A phenylalanine on a helix near the N terminus marks this largely hydrophobic site on the target, an ArsR family transcriptional regulator from Rhizobium. The binder is an 88-residue minibinder. All structures and effects on binding described here are computed, not measured.

Target sequence: MLGDDGELAAYFSALANAHRLAVLRTLAEGEICVRELALRIGLGRSALSQHLNILRRHQLVKQRREAQTTYFSLSGSRSDKALLLVNTILFPYGVQLSMFGFSDVTRDGV

Starting binder, the initial working design: DEEDENEVIEVTIEVDGKKFTLKGNKNPIYNKLLIFLFLFFYRAAKSEELLSKLKMTPEEAKELAEKIKKGDKKAFEEAKKKLKDFIQ

Given valine in place of Leu50, the variant is expected to equal the working design in binding the target. The shorter side chain on helix 3 still reaches target Leu84 and Thr88, and contacts gained and lost elsewhere may offset each other. The swap is not kept.

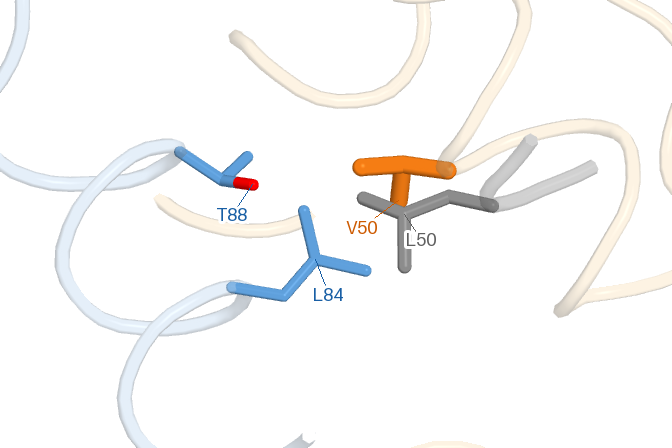
Valine (orange) in place of binder Leu50 (gray), with target Leu84 and Thr88 (blue). In every panel, a dashed line is a polar contact in that particular model; the discussion ignores those that don't recur across predictions.

For the variant with leucine in place of Val8, tryptophan in place of Arg43 and leucine in place of Glu49, predicted affinity falls relative to the working design. Loop position 8 stays off the interface, and position 49 still meets target Leu84. On helix 2, Trp43 rests against target Ile89, which arginine only grazes. These contacts do not explain the decline, and the swaps are dropped.

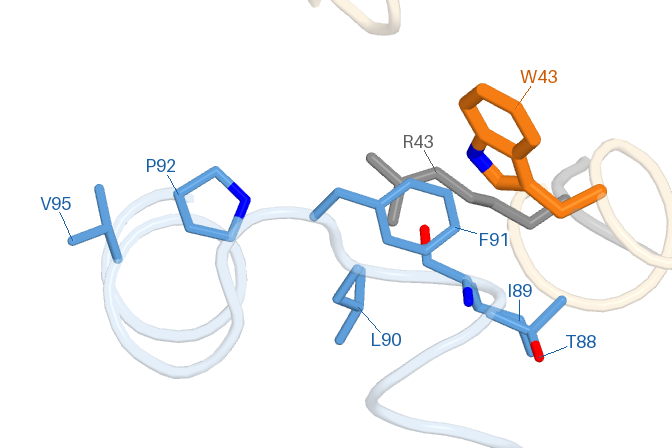
Tryptophan in place of Arg43, with target Thr88, Ile89, Pro92 and Val95.

A variant with valine in place of Ile9, alanine in place of Ile29 and lysine in place of Glu49 is predicted to come out behind the working design. Position 9 makes no steady contact, and Lys49 still meets target Leu84. On helix 2, however, Ala29 loses target Asp5, and binder Leu33 loses target Leu8 and Ala9. Looser packing there may be responsible; none of the swaps is retained.

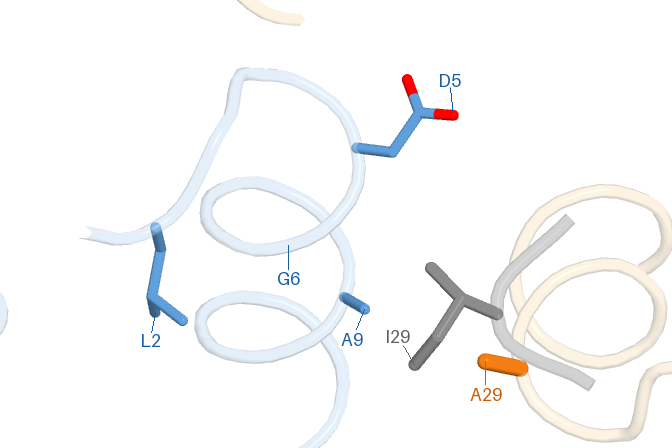
Alanine in place of Ile29, with target Asp5, Gly6 and Ala9.

Given asparagine in place of Lys26 and valine in place of both Ile29 and Ile35, binding is expected to match that of the working design. Val29 preserves the contact with target Asp5, loop position 26 stays clear of the target, and position 35 gives up only a glancing touch on target Met99. The working design stands.

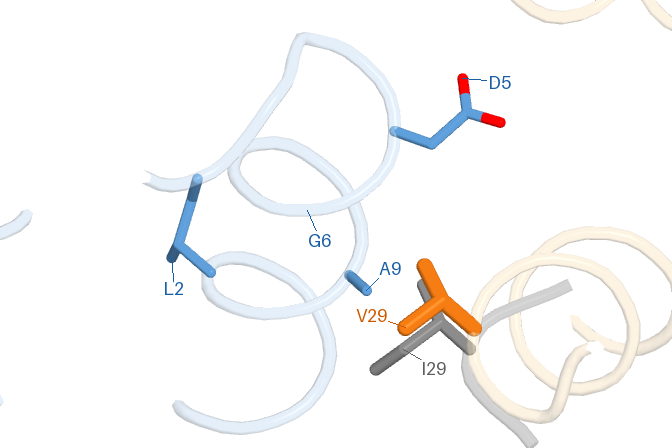
Valine in place of Ile29, with target Asp5, Gly6 and Ala9.

With asparagine in place of Glu7, tyrosine in place of Leu50 and glutamine in place of Ile87, predicted affinity falls far below that of the working design. The variant cannot be placed reliably on the target and is discarded. Beforehand, Glu7 lies off the interface, Leu50 meets target Leu84 and Thr88, and Ile87 meets target Tyr11. Crowding at 50 or added polarity at 87 could therefore be at fault.

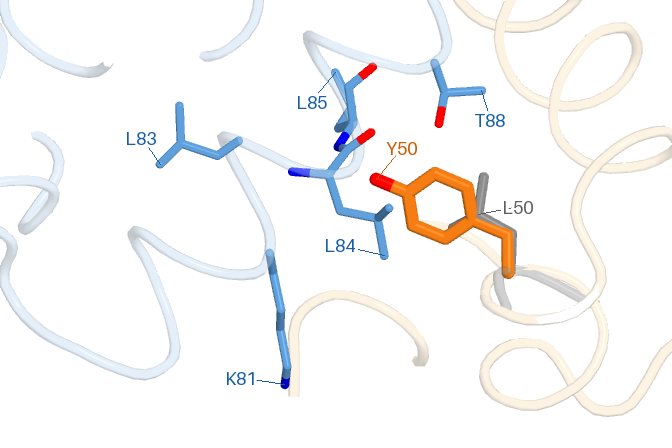
Tyrosine in place of Leu50, overlaid on the earlier pose, with target Leu84, Leu85 and Thr88.

If proline in place of Phe36, phenylalanine in place of Leu37 and histidine in place of Arg43 are combined, the prediction puts the variant ahead of the working design. All lie on helix 2. Pro36 keeps target Phe12 and adds Phe100, while Phe37 reaches target Leu8 and Phe12, where leucine makes no steady contact. His43 settles against target Thr88 and Tyr93, hydrogen bonding to the latter, whereas arginine only skims this region. Better hydrophobic burial and the new bond plausibly help, though no swap can be credited alone. All three are carried forward.

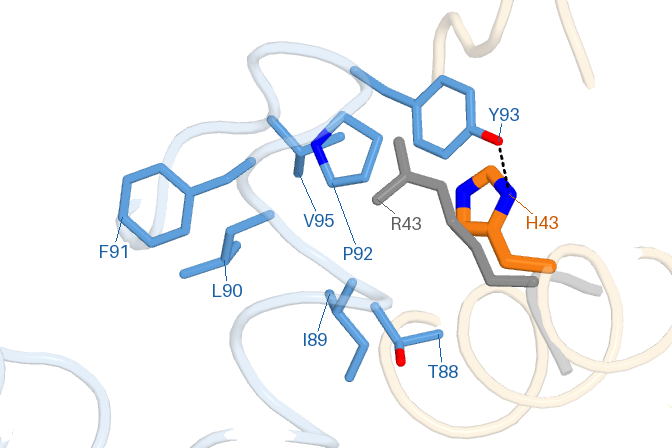
Histidine in place of Arg43, with target Thr88, Ile89 and Tyr93.

Given valine in place of Ile35, leucine in place of Pro36 and methionine in place of Lys84, the variant is expected to equal the working design. Position 35 trades target Phe100 for Met99, and Leu36 adds target Met99 and Phe102. Uncharged Met84 forfeits salt bridges to target Asp4 and Glu7, perhaps cancelling the hydrophobic gain. The swaps are set aside.

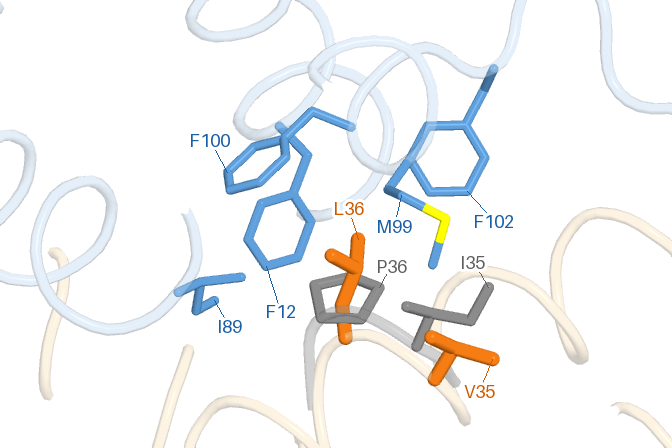
Leucine in place of Pro36 and valine in place of Ile35, with target Phe12, Met99, Phe100 and Phe102.

For the variant with phenylalanine in place of Asp16, histidine in place of Ile29 and aspartate in place of Phe86, predicted affinity drops steeply from that of the working design. No reliable complex emerges, and the swaps are rejected. In the working design, Asp16 touches target Tyr93, Ile29 touches target Asp5, and Phe86 covers target Lys81, Leu84 and Leu85. Burying a charge against those leucines would probably be costly, but the other swaps may contribute.

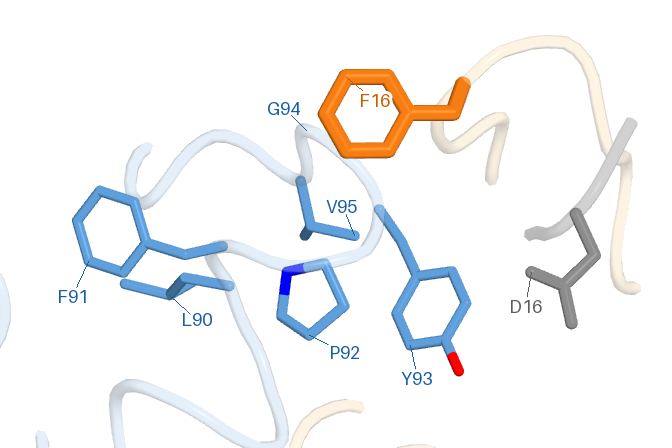
Phenylalanine in place of Asp16, overlaid on the earlier pose, with target Pro92, Tyr93 and Val95.

If valine in place of Leu50 is tried again, now with the altered helix 2, it is predicted to come out ahead of the working design. Val50 keeps target Leu84 but lets go of Thr88. Binder His43 moves its hydrogen bond from target Tyr93 to the Thr88 backbone, and binder Val15 shifts from target Tyr93 to Val95. The smaller residue may let histidine seat differently, which would explain why the swap is neutral alongside Arg43. Val50 is kept.

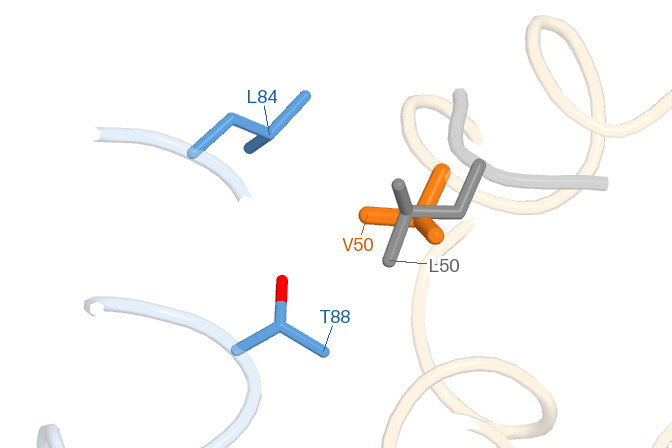
Valine in place of Leu50, with target Leu84 and Thr88.

Given methionine in place of Leu33, the variant is expected to fall short of the working design. Both side chains reach target Asp5, Leu8 and Ala9 from helix 2, but methionine misses Phe12. Branched leucine seems to fit beside that ring better than a flexible, linear chain, and it stays.

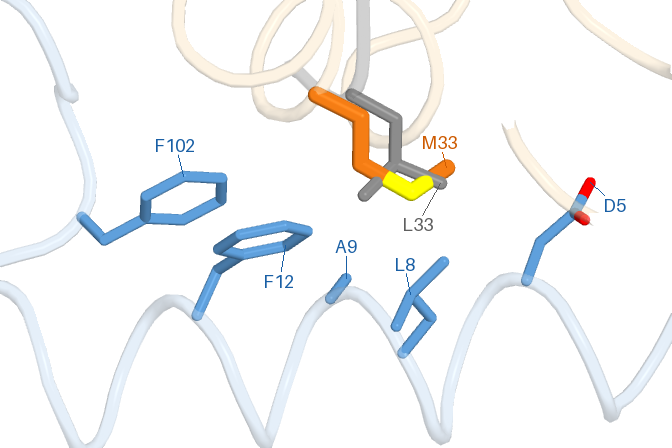
Methionine in place of Leu33, with target Asp5, Leu8, Ala9 and Phe12.

With isoleucine in place of Leu83, predicted affinity rises above that of the working design. On helix 5, leucine brushes target Phe12 and Leu85, and isoleucine only Phe12, so local contacts do not explain the gain. The effect may be indirect, since binder Lys46 now meets target Tyr93. Ile83 is carried forward.

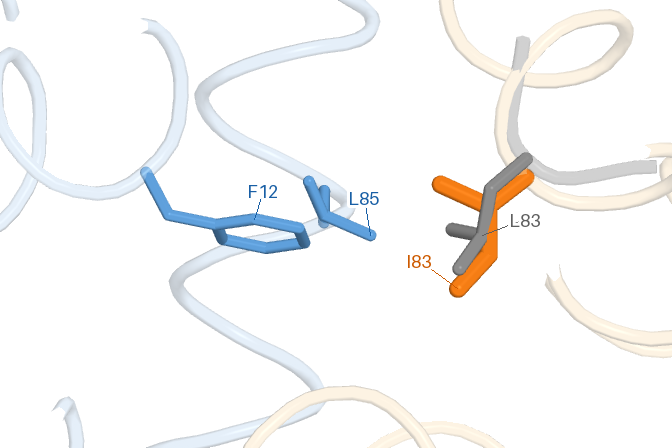
Isoleucine in place of binder Leu83, with target Phe12 and Leu85.

If serine is put in place of Lys32, the variant is predicted to come out level with the working design. Either residue touches target Phe102, suggesting that this helix 2 contact needs neither length nor charge. Binder His43 and Lys46 lose target Tyr93 without evident cost. Lys32 remains.

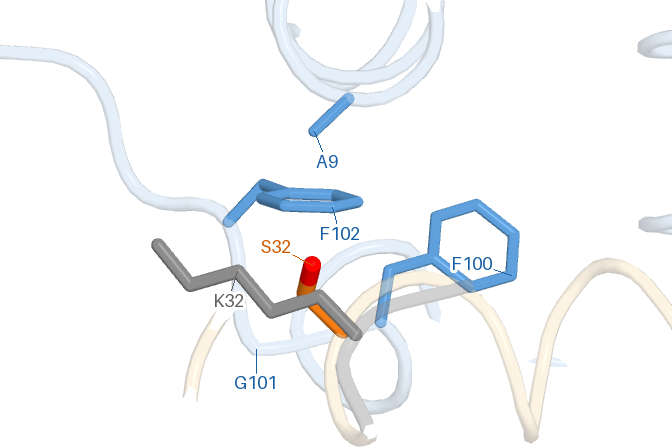
Serine in place of Lys32, with target Ala9, Phe100 and Phe102.

Given leucine in place of Phe40, the variant is expected to bind about as well as the working design. Leucine covers the same target residues, Leu85, Thr88 and Ile89, while helix 5 gains contacts with target Lys81 and Leu85. The patch appears to accept a hydrophobic side chain with or without a ring. Phe40 is retained.

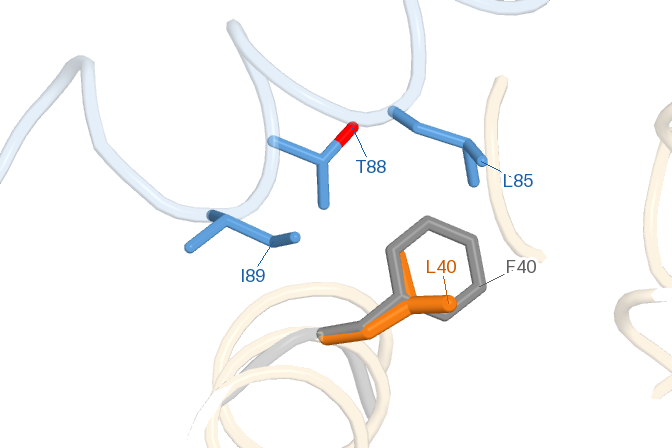
Leucine in place of Phe40, with target Leu85, Thr88 and Ile89.

For the variant with phenylalanine in place of Lys32, valine in place of Ile35 and leucine in place of Pro36, computed affinity falls relative to the working design. Position 32 leaves target Phe102 for Ala9 and Phe12, position 35 loses its faint touch on target Met99, and Leu36 adds target Ile89. The binder shifts, separating its Val15 from target Val95. The new ring may displace it, as the other two swaps are tolerated earlier, albeit in a different background. None is kept.

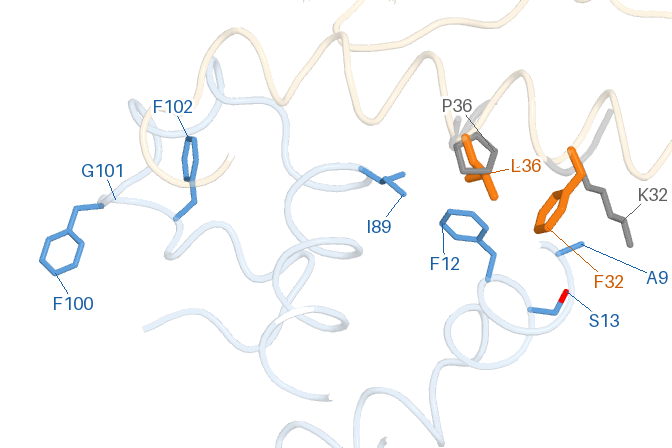
Leucine in place of Pro36 and phenylalanine in place of Lys32, with target Ala9, Phe12, Ile89 and Phe102.

If valine is put in place of Ile13, modelled binding comes out even with the working design. This strand 1 position still reaches target Met99, and binder Val15 parts from target Val95 with no apparent penalty. Ile13 stays.

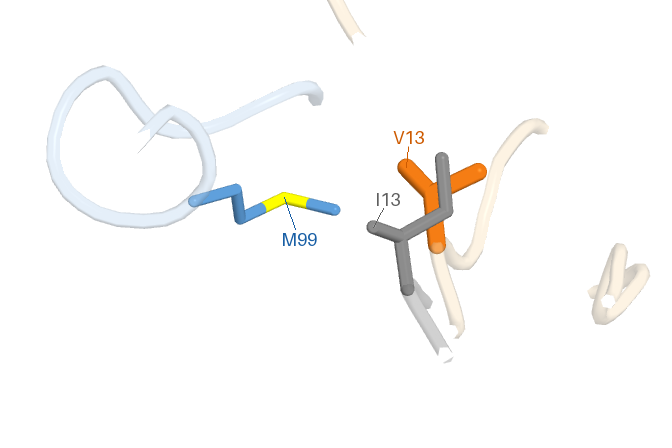
Valine in place of Ile13, with target Met99.

Given arginine in place of Lys84, the variant is expected to equal the working design in binding. The binder shifts, and arginine lies against target Asp4 and Leu8, which lysine by now only grazes. Binder His43 and Lys46 lose target Tyr93, so one edge of the site may gain at the other's expense. The swap is not adopted.

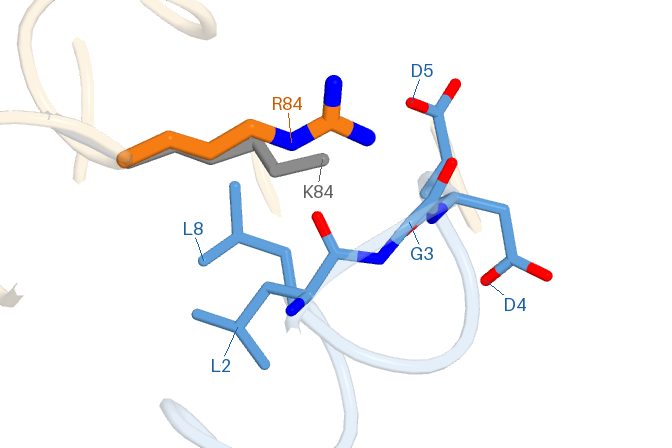
Arginine in place of Lys84, with the earlier binder overlaid on the new pose beside target Asp4, Asp5 and Leu8.

The best design overall carries Pro36, Phe37, His43, Val50 and Ile83, and is predicted to bind far better than the start, in a confidently modelled complex.

Final binder: DEEDENEVIEVTIEVDGKKFTLKGNKNPIYNKLLIPFFLFFYHAAKSEEVLSKLKMTPEEAKELAEKIKKGDKKAFEEAKKKIKDFIQ

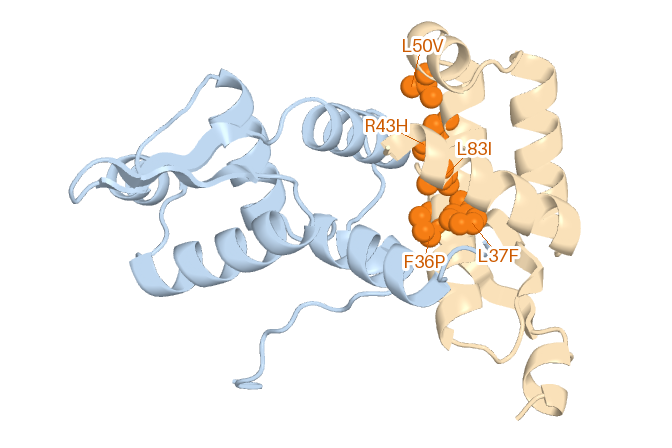
The final complex, with the target pale blue, the binder pale orange and side chains that differ from the start as orange spheres.

The predictions favor a binder whose helix 2 presents a broad hydrophobic face. Leu33 and Phe37 cover target Leu8 and Phe12, with Pro36 alongside, and phenylalanine or leucine at 40 covers target Leu85 and Ile89. Isoleucine or valine suits position 29, beside target Asp5. Histidine at 43, hydrogen bonded to the target backbone at Thr88 and Ile89, pairs well with a compact valine at 50. On helix 5, isoleucine is preferred at 83, and nonpolar Phe86 and Ile87 cover target Leu84, Leu85 and Tyr11.

The predictions disfavor methionine at binder position 33. Less certainly, because these swaps occur only in combination, they also argue against alanine or histidine at 29, bulky rings at 16, 32, 43 or 50, replacing Glu49, and polar or charged side chains at 86 and 87.